# Changing an antibody Fv against a Ruminococcus albus toxin

The target is the toxin component of a toxin-antitoxin system from Ruminococcus albus.

Target sequence: MDTLNFEWDEHKNEINKKKHGLSFETATEVFYDELAILFDDPDHSDDEERFLIIGTLKSSKICIVSHCYRDNDNVIRLISARMATKSEIRYYQEGV

Starting Fv, numbered sequentially along each chain: VH: QVQLQESGPGLVAPSQSLSITCTVSGFSLSFYGVNWVRQPPGKGLEWLGMITLFGTTYYNSALKSRLSISKDNSKSQVFLKMNSLHTDDTARYYCARSEPFGFDYWGQGTTVTVSS VL: DIVLTQSPASLSASVGETVTITCRASGNIDNDLAWYQQKQGKSPQLLVYYASNLYDGVPSRFSGSGSGTQYSLKINSLQPDDFGSYYCQHYGDPPTFGGGTKLEIK

In silico complex, binder last:
Amino acid sequence: MDTLNFEWDEHKNEINKKKHGLSFETATEVFYDELAILFDDPDHSDDEERFLIIGTLKSSKICIVSHCYRDNDNVIRLISARMATKSEIRYYQEGV
Amino acid sequence: QVQLQESGPGLVAPSQSLSITCTVSGFSLSFYGVNWVRQPPGKGLEWLGMITLFGTTYYNSALKSRLSISKDNSKSQVFLKMNSLHTDDTARYYCARSEPFGFDYWGQGTTVTVSS
Amino acid sequence: DIVLTQSPASLSASVGETVTITCRASGNIDNDLAWYQQKQGKSPQLLVYYASNLYDGVPSRFSGSGSGTQYSLKINSLQPDDFGSYYCQHYGDPPTFGGGTKLEIK
Repeated sequence: MDTLNFEWDEHKNEINKKKHGLSFETATEVFYDELAILFDDPDHSDDEERFLIIGTLKSSKICIVSHCYRDNDNVIRLISARMATKSEIRYYQEGV
Repeated sequence: QVQLQESGPGLVAPSQSLSITCTVSGFSLSFYGVNWVRQPPGKGLEWLGMITLFGTTYYNSALKSRLSISKDNSKSQVFLKMNSLHTDDTARYYCARSEPFGFDYWGQGTTVTVSS
Repeated sequence: DIVLTQSPASLSASVGETVTITCRASGNIDNDLAWYQQKQGKSPQLLVYYASNLYDGVPSRFSGSGSGTQYSLKINSLQPDDFGSYYCQHYGDPPTFGGGTKLEIK
């Protein structure tokens, strides 16, 4: 059983909780969704490649997480997270 | 900081096509979808369609045959095209950002008049 | 598609009065309802989401309530800045809007 390693800026986590009602601690759960869909985010990747993942939380709700990789891809750094809209949920459901 | 701004032609002849550009700032089109909504003079709001962060589009079924929505993430722009215009298409056209709970930011809107 | 019926279509009231606007859905929408305010000549602004949550910066004299198919927006102690049009929205797939309620100064 592999355990993923996560990091984030705690100040950004506080902003994300206030703005989106979702903590980065909870958002890490989508990375264990075997059916999650991963996307490149080239428009935000000036000096560091960014990615988006859409997947399920343990609550069965679906969220989107912006992230990048650190430490030779051994650590996932969370940048932003929010719940999926209904059209994004449809996209996820149709893609599985 | 979050802003959306529509830019359109103002006056368009019937049977022609309408093109409106929504330019966004303060957020990324790679992380948020955008909706198009119109409002005829003195009337209510009508949802036209949307484009998701993934580029998937959805349309109002009554208008789908005439609508096309696309975007260019690198330019922070969303495009609305409507073909075969009628005078009934005279309205103020808005773009608005999607959140899971509603449309939290709207542009000022741009007025399009379809007249001979 | 969910059809939303707003009532009244128009309403006259004085500063300091309390008013209630209703929105009836054609089917159960499980509180997936938003309210918008549109002042004359301006774009809509989000007031309430998930039926009862005030959007950031909205004065507490606004309140949303309801469940199932029946929803209301209440405005206590009307201020001059509150006059305009109000729309309910089912944020569904597709999103649909109510027909609007015009709130005018008496």

All structures and outcomes here are model predictions, not laboratory measurements.

## Round 1

What does heavy F31→W, in CDR-H1, do to the starting design?

Result: The change is expected to enhance affinity, and this variant becomes the current lead. Heavy F31 lies against target strand residues L52, I64, S66, S80, A81 and R82, with a backbone hydrogen bond to R82. Tryptophan keeps all of this and also reaches target V65, so its larger ring probably fills the site more completely.

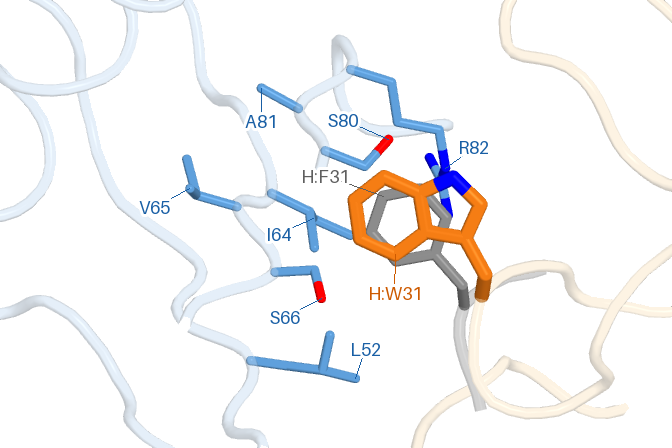
Heavy F31→W beside target L52, I64, V65 and R82, with the old side chain gray, the new one orange and target residues blue. These views use one predicted model apiece and draw its polar contacts as dashes; some don't hold up in repeat predictions, and the text doesn't count them.

## Round 2

How does heavy F54→W, in CDR-H2, compare with the current lead?

Result: It is expected to reduce affinity, so F54 stays. Both rings meet target F39, I54, E88 and Y91, but tryptophan loses target I64, and nearby heavy T56 comes away from target Y91. The bulkier ring may sit less well in the loop as it stands.

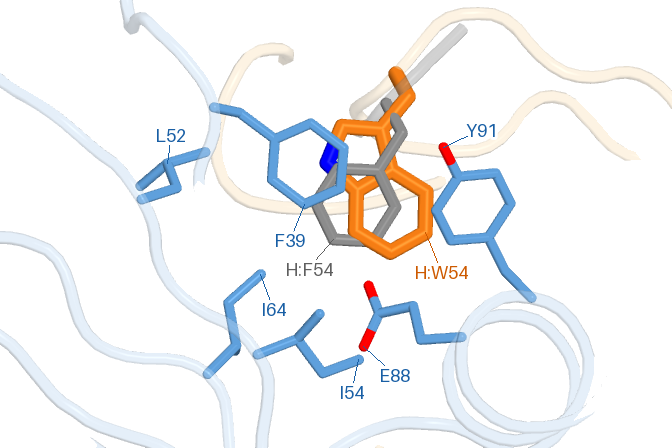
Heavy F54→W with target F39, I54, I64, E88 and Y91.

## Round 3

What follows from heavy T52→S in CDR-H2?

Result: Expected affinity is about the same, and T52 is kept. Either residue only grazes target S87. Although heavy T56 loses its contact with target Y91, the threonine methyl group seems to contribute little.

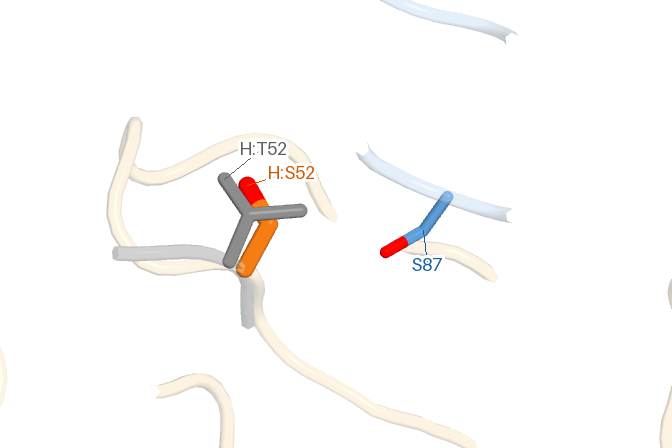
Heavy T52→S near target S87.

## Round 4

What is the effect of heavy M50→V in CDR-H2?

Result: This change is expected to enhance affinity greatly, and it enters the current lead. The contacts do not explain why: methionine rests against target S87, valine hardly reaches it, and heavy P100 loses target T85. A compact, branched side chain might support the loop better, but that is conjecture.

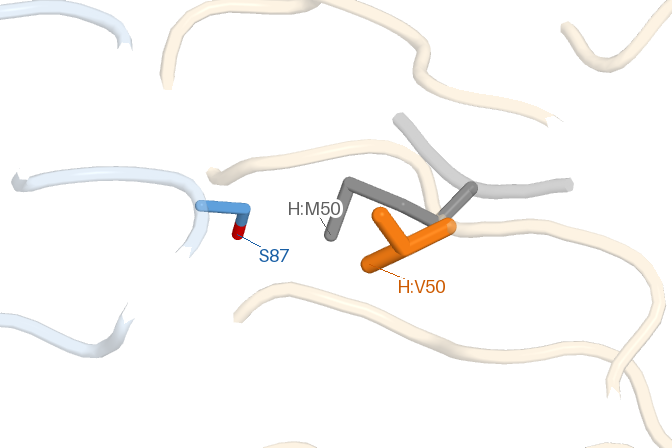
Heavy M50→V near target S87.

## Round 5

How does the design respond to light D32→Q in CDR-L1?

Result: A reduction in affinity is expected, so D32 remains. Its salt bridge with target K86 becomes a neutral hydrogen bond, and light Y91 loses its backbone hydrogen bond to the same lysine. New contacts from heavy S30 and P100 apparently fail to compensate, suggesting that this lysine prefers a negative partner.

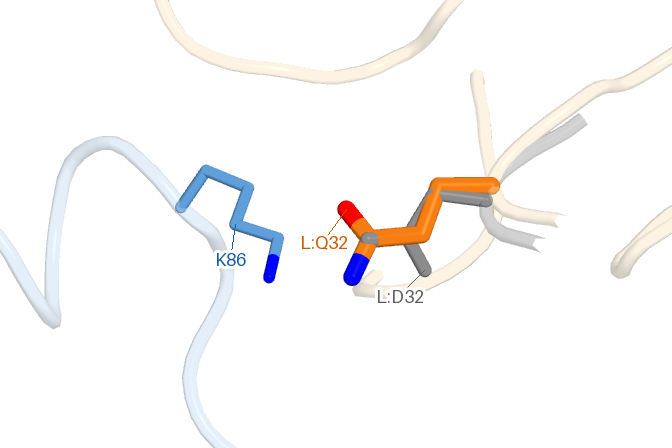
Light D32→Q beside target K86.

## Round 6

What happens with heavy S30→R in CDR-H1?

Result: Affinity is expected to hold steady, and the current lead keeps S30. Serine sits against target loop residue D43, whereas arginine only brushes target D41 and L52. Despite the nearby acids it forms no salt bridge, which may be why the charge adds nothing.

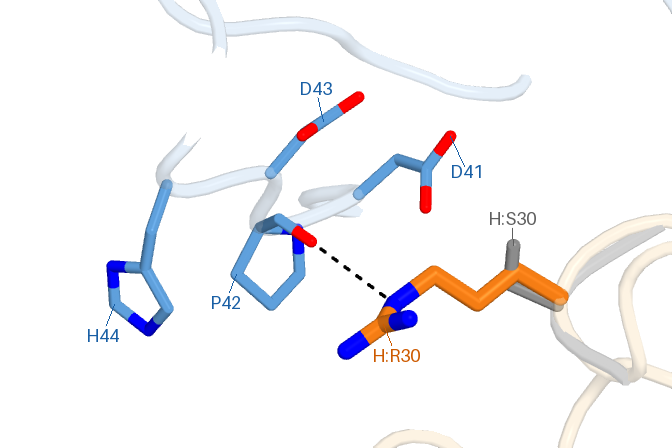
Heavy S30→R with target D41, P42, D43 and H44.

## Round 7

Where does heavy E99→S, in CDR-H3, leave the design?

Result: It is expected to reduce affinity sharply and is dropped. Glutamate makes only glancing contact with target T85. With serine the Fv adopts a different pose, in which this position grazes target Y91. Direct contacts cannot account for the loss, so E99 may instead help shape the loop.

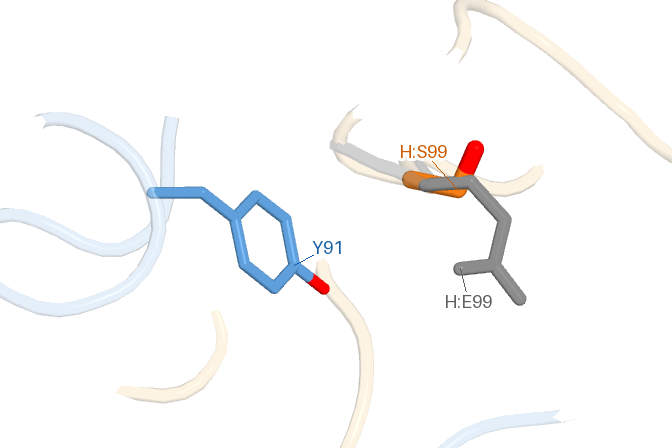
Heavy E99→S near target Y91, with the old binder laid onto the new pose.

## Round 8

What comes of combining heavy W31→I (CDR-H1), heavy Y58→W (CDR-H2) and light D93→N (CDR-L3)?

Result: Together they are expected to reduce affinity greatly, and none is kept. Heavy I31 retains the backbone hydrogen bond to target R82 but none of the ring's packing. Heavy W58 still meets target S87 and R90. Light N93 trades a salt bridge with target R90 for packing and hydrogen bonds to the backbone of target K86 and S87. The vacated aromatic site is a plausible cause, though not an isolated one.

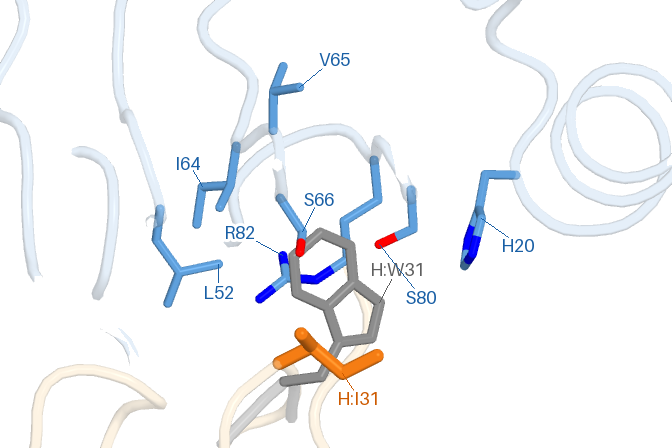
Heavy W31→I with target L52, I64, V65, S66, S80 and R82.

## Round 9

How do heavy L53→P and F54→W (CDR-H2) fare together with heavy S98→D (CDR-H3)?

Result: The combination is expected to enhance affinity, and all three changes pass into the current lead. Heavy P53 keeps target E88 but gives up I64. Heavy W54 holds target F39, I64 and Y91, gaining E88 while losing I54. Heavy D98 packs against and hydrogen bonds to target T85, which serine scarcely reached.

Tryptophan alone was unfavorable in round 2, so its surroundings may matter: proline could reshape the loop to accommodate it. Equally, D98 could supply the gain. No single change can take the credit.

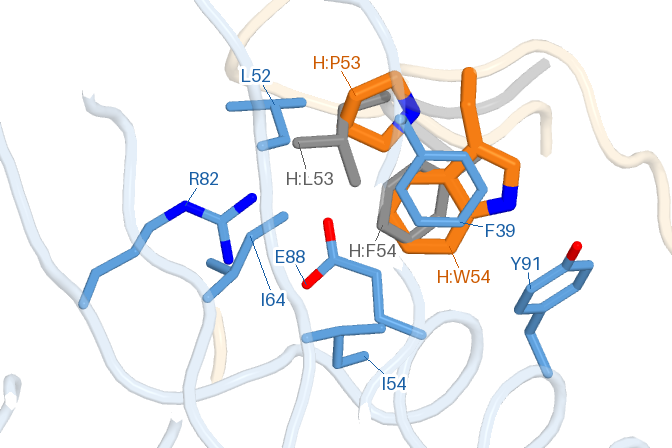
Heavy F54→W and L53→P with target F39, I54, I64, E88 and Y91.

## Round 10

What do heavy W31→Y, heavy P53→L and light D93→E do as a set?

Result: Expect them to reduce affinity substantially; the current lead stands. Heavy Y31 hydrogen bonds to target S80 but loses V65 and A81. Heavy L53 still meets target E88, and light E93 preserves the salt bridge with target R90. Meanwhile heavy W54 shifts from target I64 to I54, as fits the idea that P53 positions it, and heavy R97 approaches the like-charged target K19. Any of these shifts could contribute.

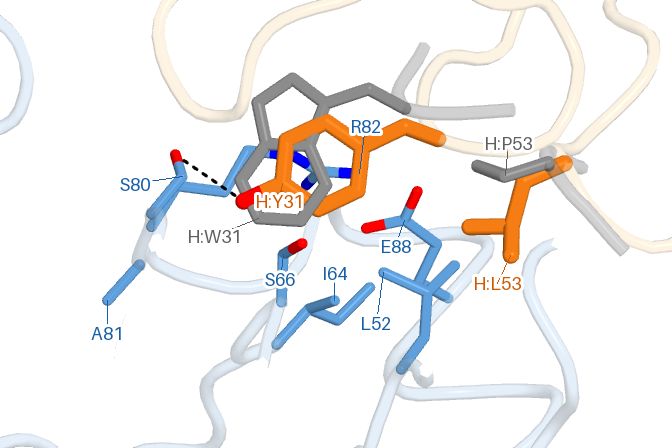
Heavy W31→Y and P53→L with target L52, I64, S80, R82 and E88.

## Round 11

What about heavy T52→N in CDR-H2?

Result: No appreciable shift in affinity is expected, and T52 stays. Threonine now rests against target S87, while asparagine lightly touches target S87, E88 and Y91. Taken with round 3, this suggests that various small polar residues serve equally well.

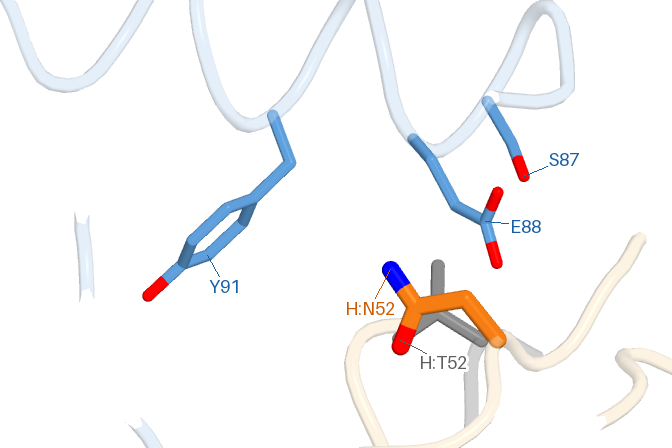
Heavy T52→N with target S87, E88 and Y91.

## Round 12

What is the outcome of heavy W54→K with light Y91→D and G92→I, both in CDR-L3?

Result: The set is expected to reduce affinity severely and is discarded. The pose shifts, and heavy K54 finds no lasting contact where tryptophan met target F39, I64, E88 and Y91. Light D91 gives up target K86, while light I92 settles against target K86, S87 and R90. Lysine is probably a poor match for the largely hydrophobic patch, but the light changes may share responsibility.

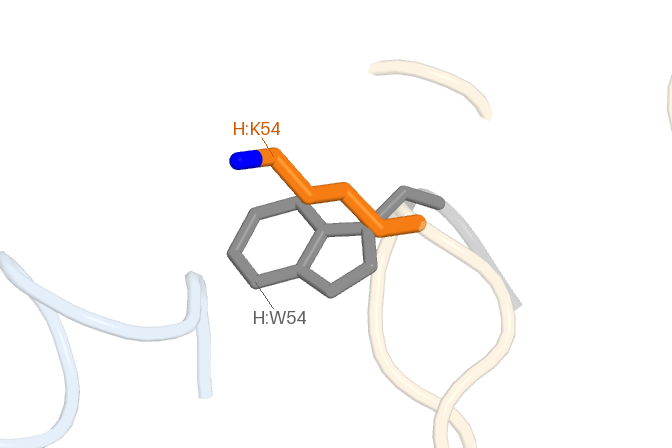
Heavy W54→K, with the old binder laid onto the new pose and no target residue near enough to draw.

## Round 13

How does heavy Y58→R, in CDR-H2, measure up?

Result: Arginine is expected to reduce affinity, so Y58 is retained. Both side chains lie against target helix residues S87 and R90. Arginine gains a salt bridge with target E94, but loses the hydrogen bond to the backbone of target Y91 and puts positive charge beside target R90. Those costs seem to outweigh the new ion pair.

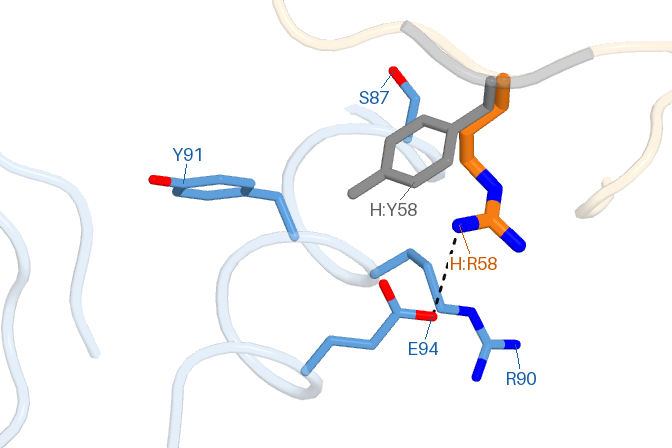
Heavy Y58→R with target S87, R90, Y91 and E94.

## Round 14

What does heavy P53→K, in CDR-H2, bring?

Result: It is expected to reduce affinity drastically, and P53 remains. Proline sits against target E88, which might seem a natural partner for lysine, but the variant cannot be placed reliably, so its contacts are unknown. A long, charged side chain may disturb a spot that accepts proline or leucine.

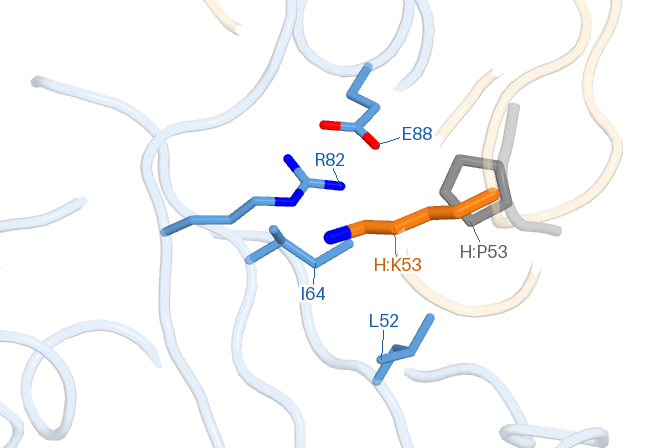
Heavy P53→K laid onto the earlier design's pose, with target L52, I64, R82 and E88.

## Round 15

What happens under light D93→T in CDR-L3?

Result: The change leaves expected affinity essentially level, and D93 is kept. Threonine replaces the salt bridge to target R90 with packing against target K86 and R90. This ion pair therefore looks replaceable, and its loss is less likely to explain round 8.

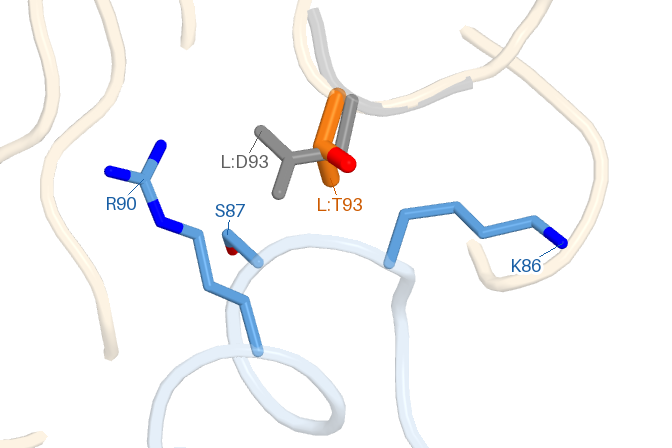
Light D93→T with target K86, S87 and R90.

## Round 16

How do heavy W31→F, heavy W54→F and light Y91→H perform together?

Result: They are expected to reduce affinity, leaving the current lead in place. Heavy F31 loses target V65, heavy F54 adds target L52 and I54, and light H91 swaps packing on target K86 for a backbone hydrogen bond. Heavy D98 also lets go of target T85, and heavy R97 nears target K19. The outcome agrees with round 1, though it cannot be assigned to one change.

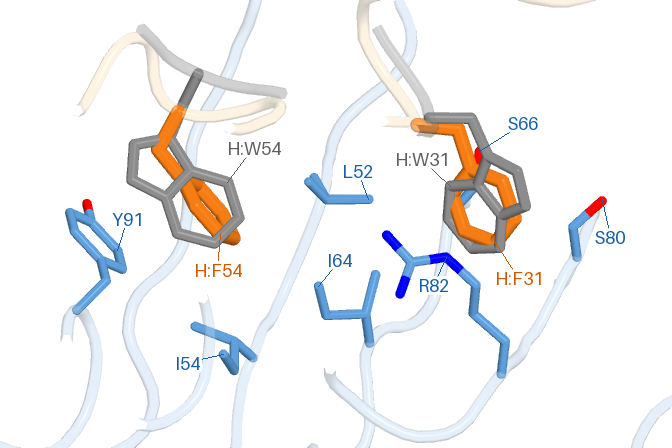
Heavy W31→F and W54→F with target L52, I54, I64, R82 and Y91.

## Round 17

What is the consequence of heavy Y58→S in CDR-H2?

Result: Serine is expected to reduce affinity steeply and is not adopted. It keeps no stable target contact, forfeiting the packing on target S87 and R90 and the hydrogen bond to the backbone of target Y91. Arginine, which kept the packing, cost less, so reaching this helix appears important.

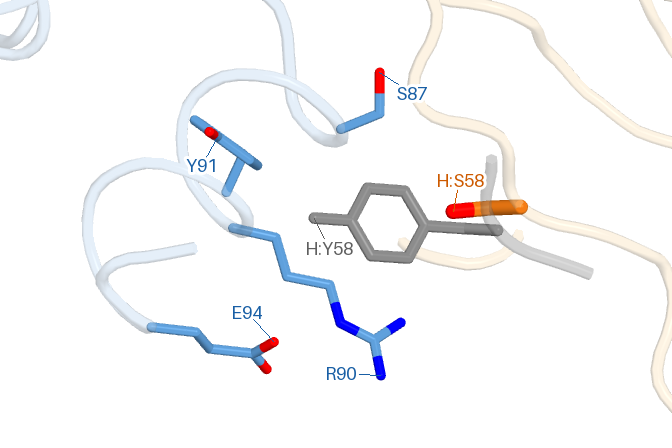
Heavy Y58→S with target S87, R90, Y91 and E94.

## Round 18

How does heavy E99→R, in CDR-H3, turn out?

Result: The expected effect is to reduce affinity, so E99 stays. Both residues merely skim target T85, but with arginine, heavy P100 comes away from target A84 and T85. As with serine, the harm looks indirect, perhaps through the shape of CDR-H3.

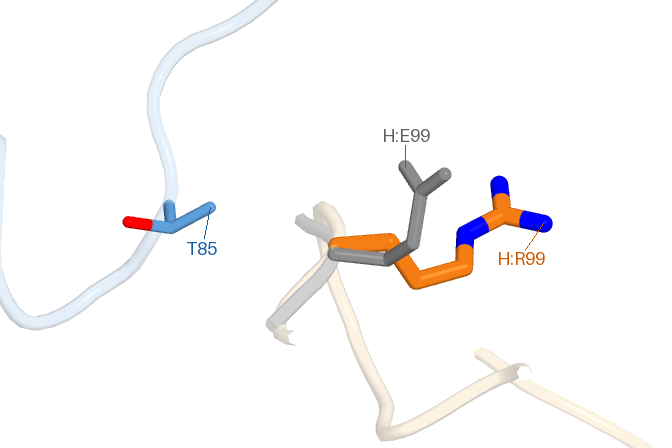
Heavy E99→R near target T85.

## The resulting design

The best design is the lead from round 9, carrying heavy F31→W, M50→V, L53→P, F54→W and S98→D. Its interface is predicted with confidence, and it is expected to have much higher affinity than the start.

Its sequence: VH: QVQLQESGPGLVAPSQSLSITCTVSGFSLSWYGVNWVRQPPGKGLEWLGVITPWGTTYYNSALKSRLSISKDNSKSQVFLKMNSLHTDDTARYYCARDEPFGFDYWGQGTTVTVSS VL: DIVLTQSPASLSASVGETVTITCRASGNIDNDLAWYQQKQGKSPQLLVYYASNLYDGVPSRFSGSGSGTQYSLKINSLQPDDFGSYYCQHYGDPPTFGGGTKLEIK

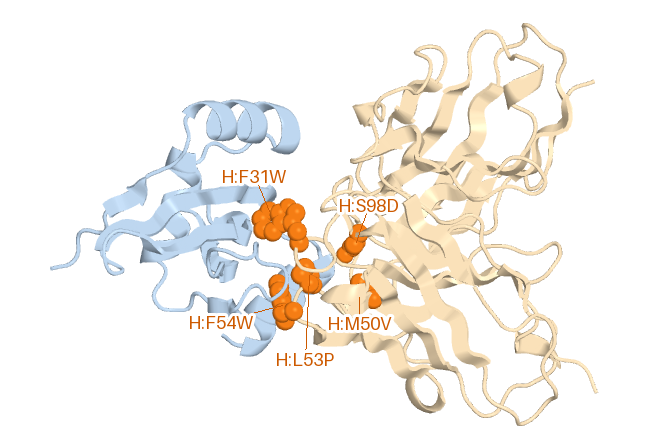
The whole final complex, with the target pale blue, the binder pale orange and side chains that differ from the start as orange spheres.

## What this target wants

The predictions favor aromatic side chains at three heavy positions. Tryptophan at 31 covers the target strands around L52, I64, V65 and R82. A ring at 54 meets target F39, I64 and Y91, with tryptophan succeeding only alongside heavy P53 and D98. Tyrosine at 58 lies along target S87 and R90.

They also favor compact valine at heavy 50, glutamate at heavy 99, heavy D98 and P100 against target T85, and a negative charge at light 32 facing target K86. Heavy 30, heavy 52 and light 93 appear more tolerant.

They disfavor serine at heavy 58 or 99, positive charge at heavy 53, 58 or 99, and neutralizing light D32. Removing the ring at heavy 31 or 54 also looks costly, although that evidence comes only from combined changes.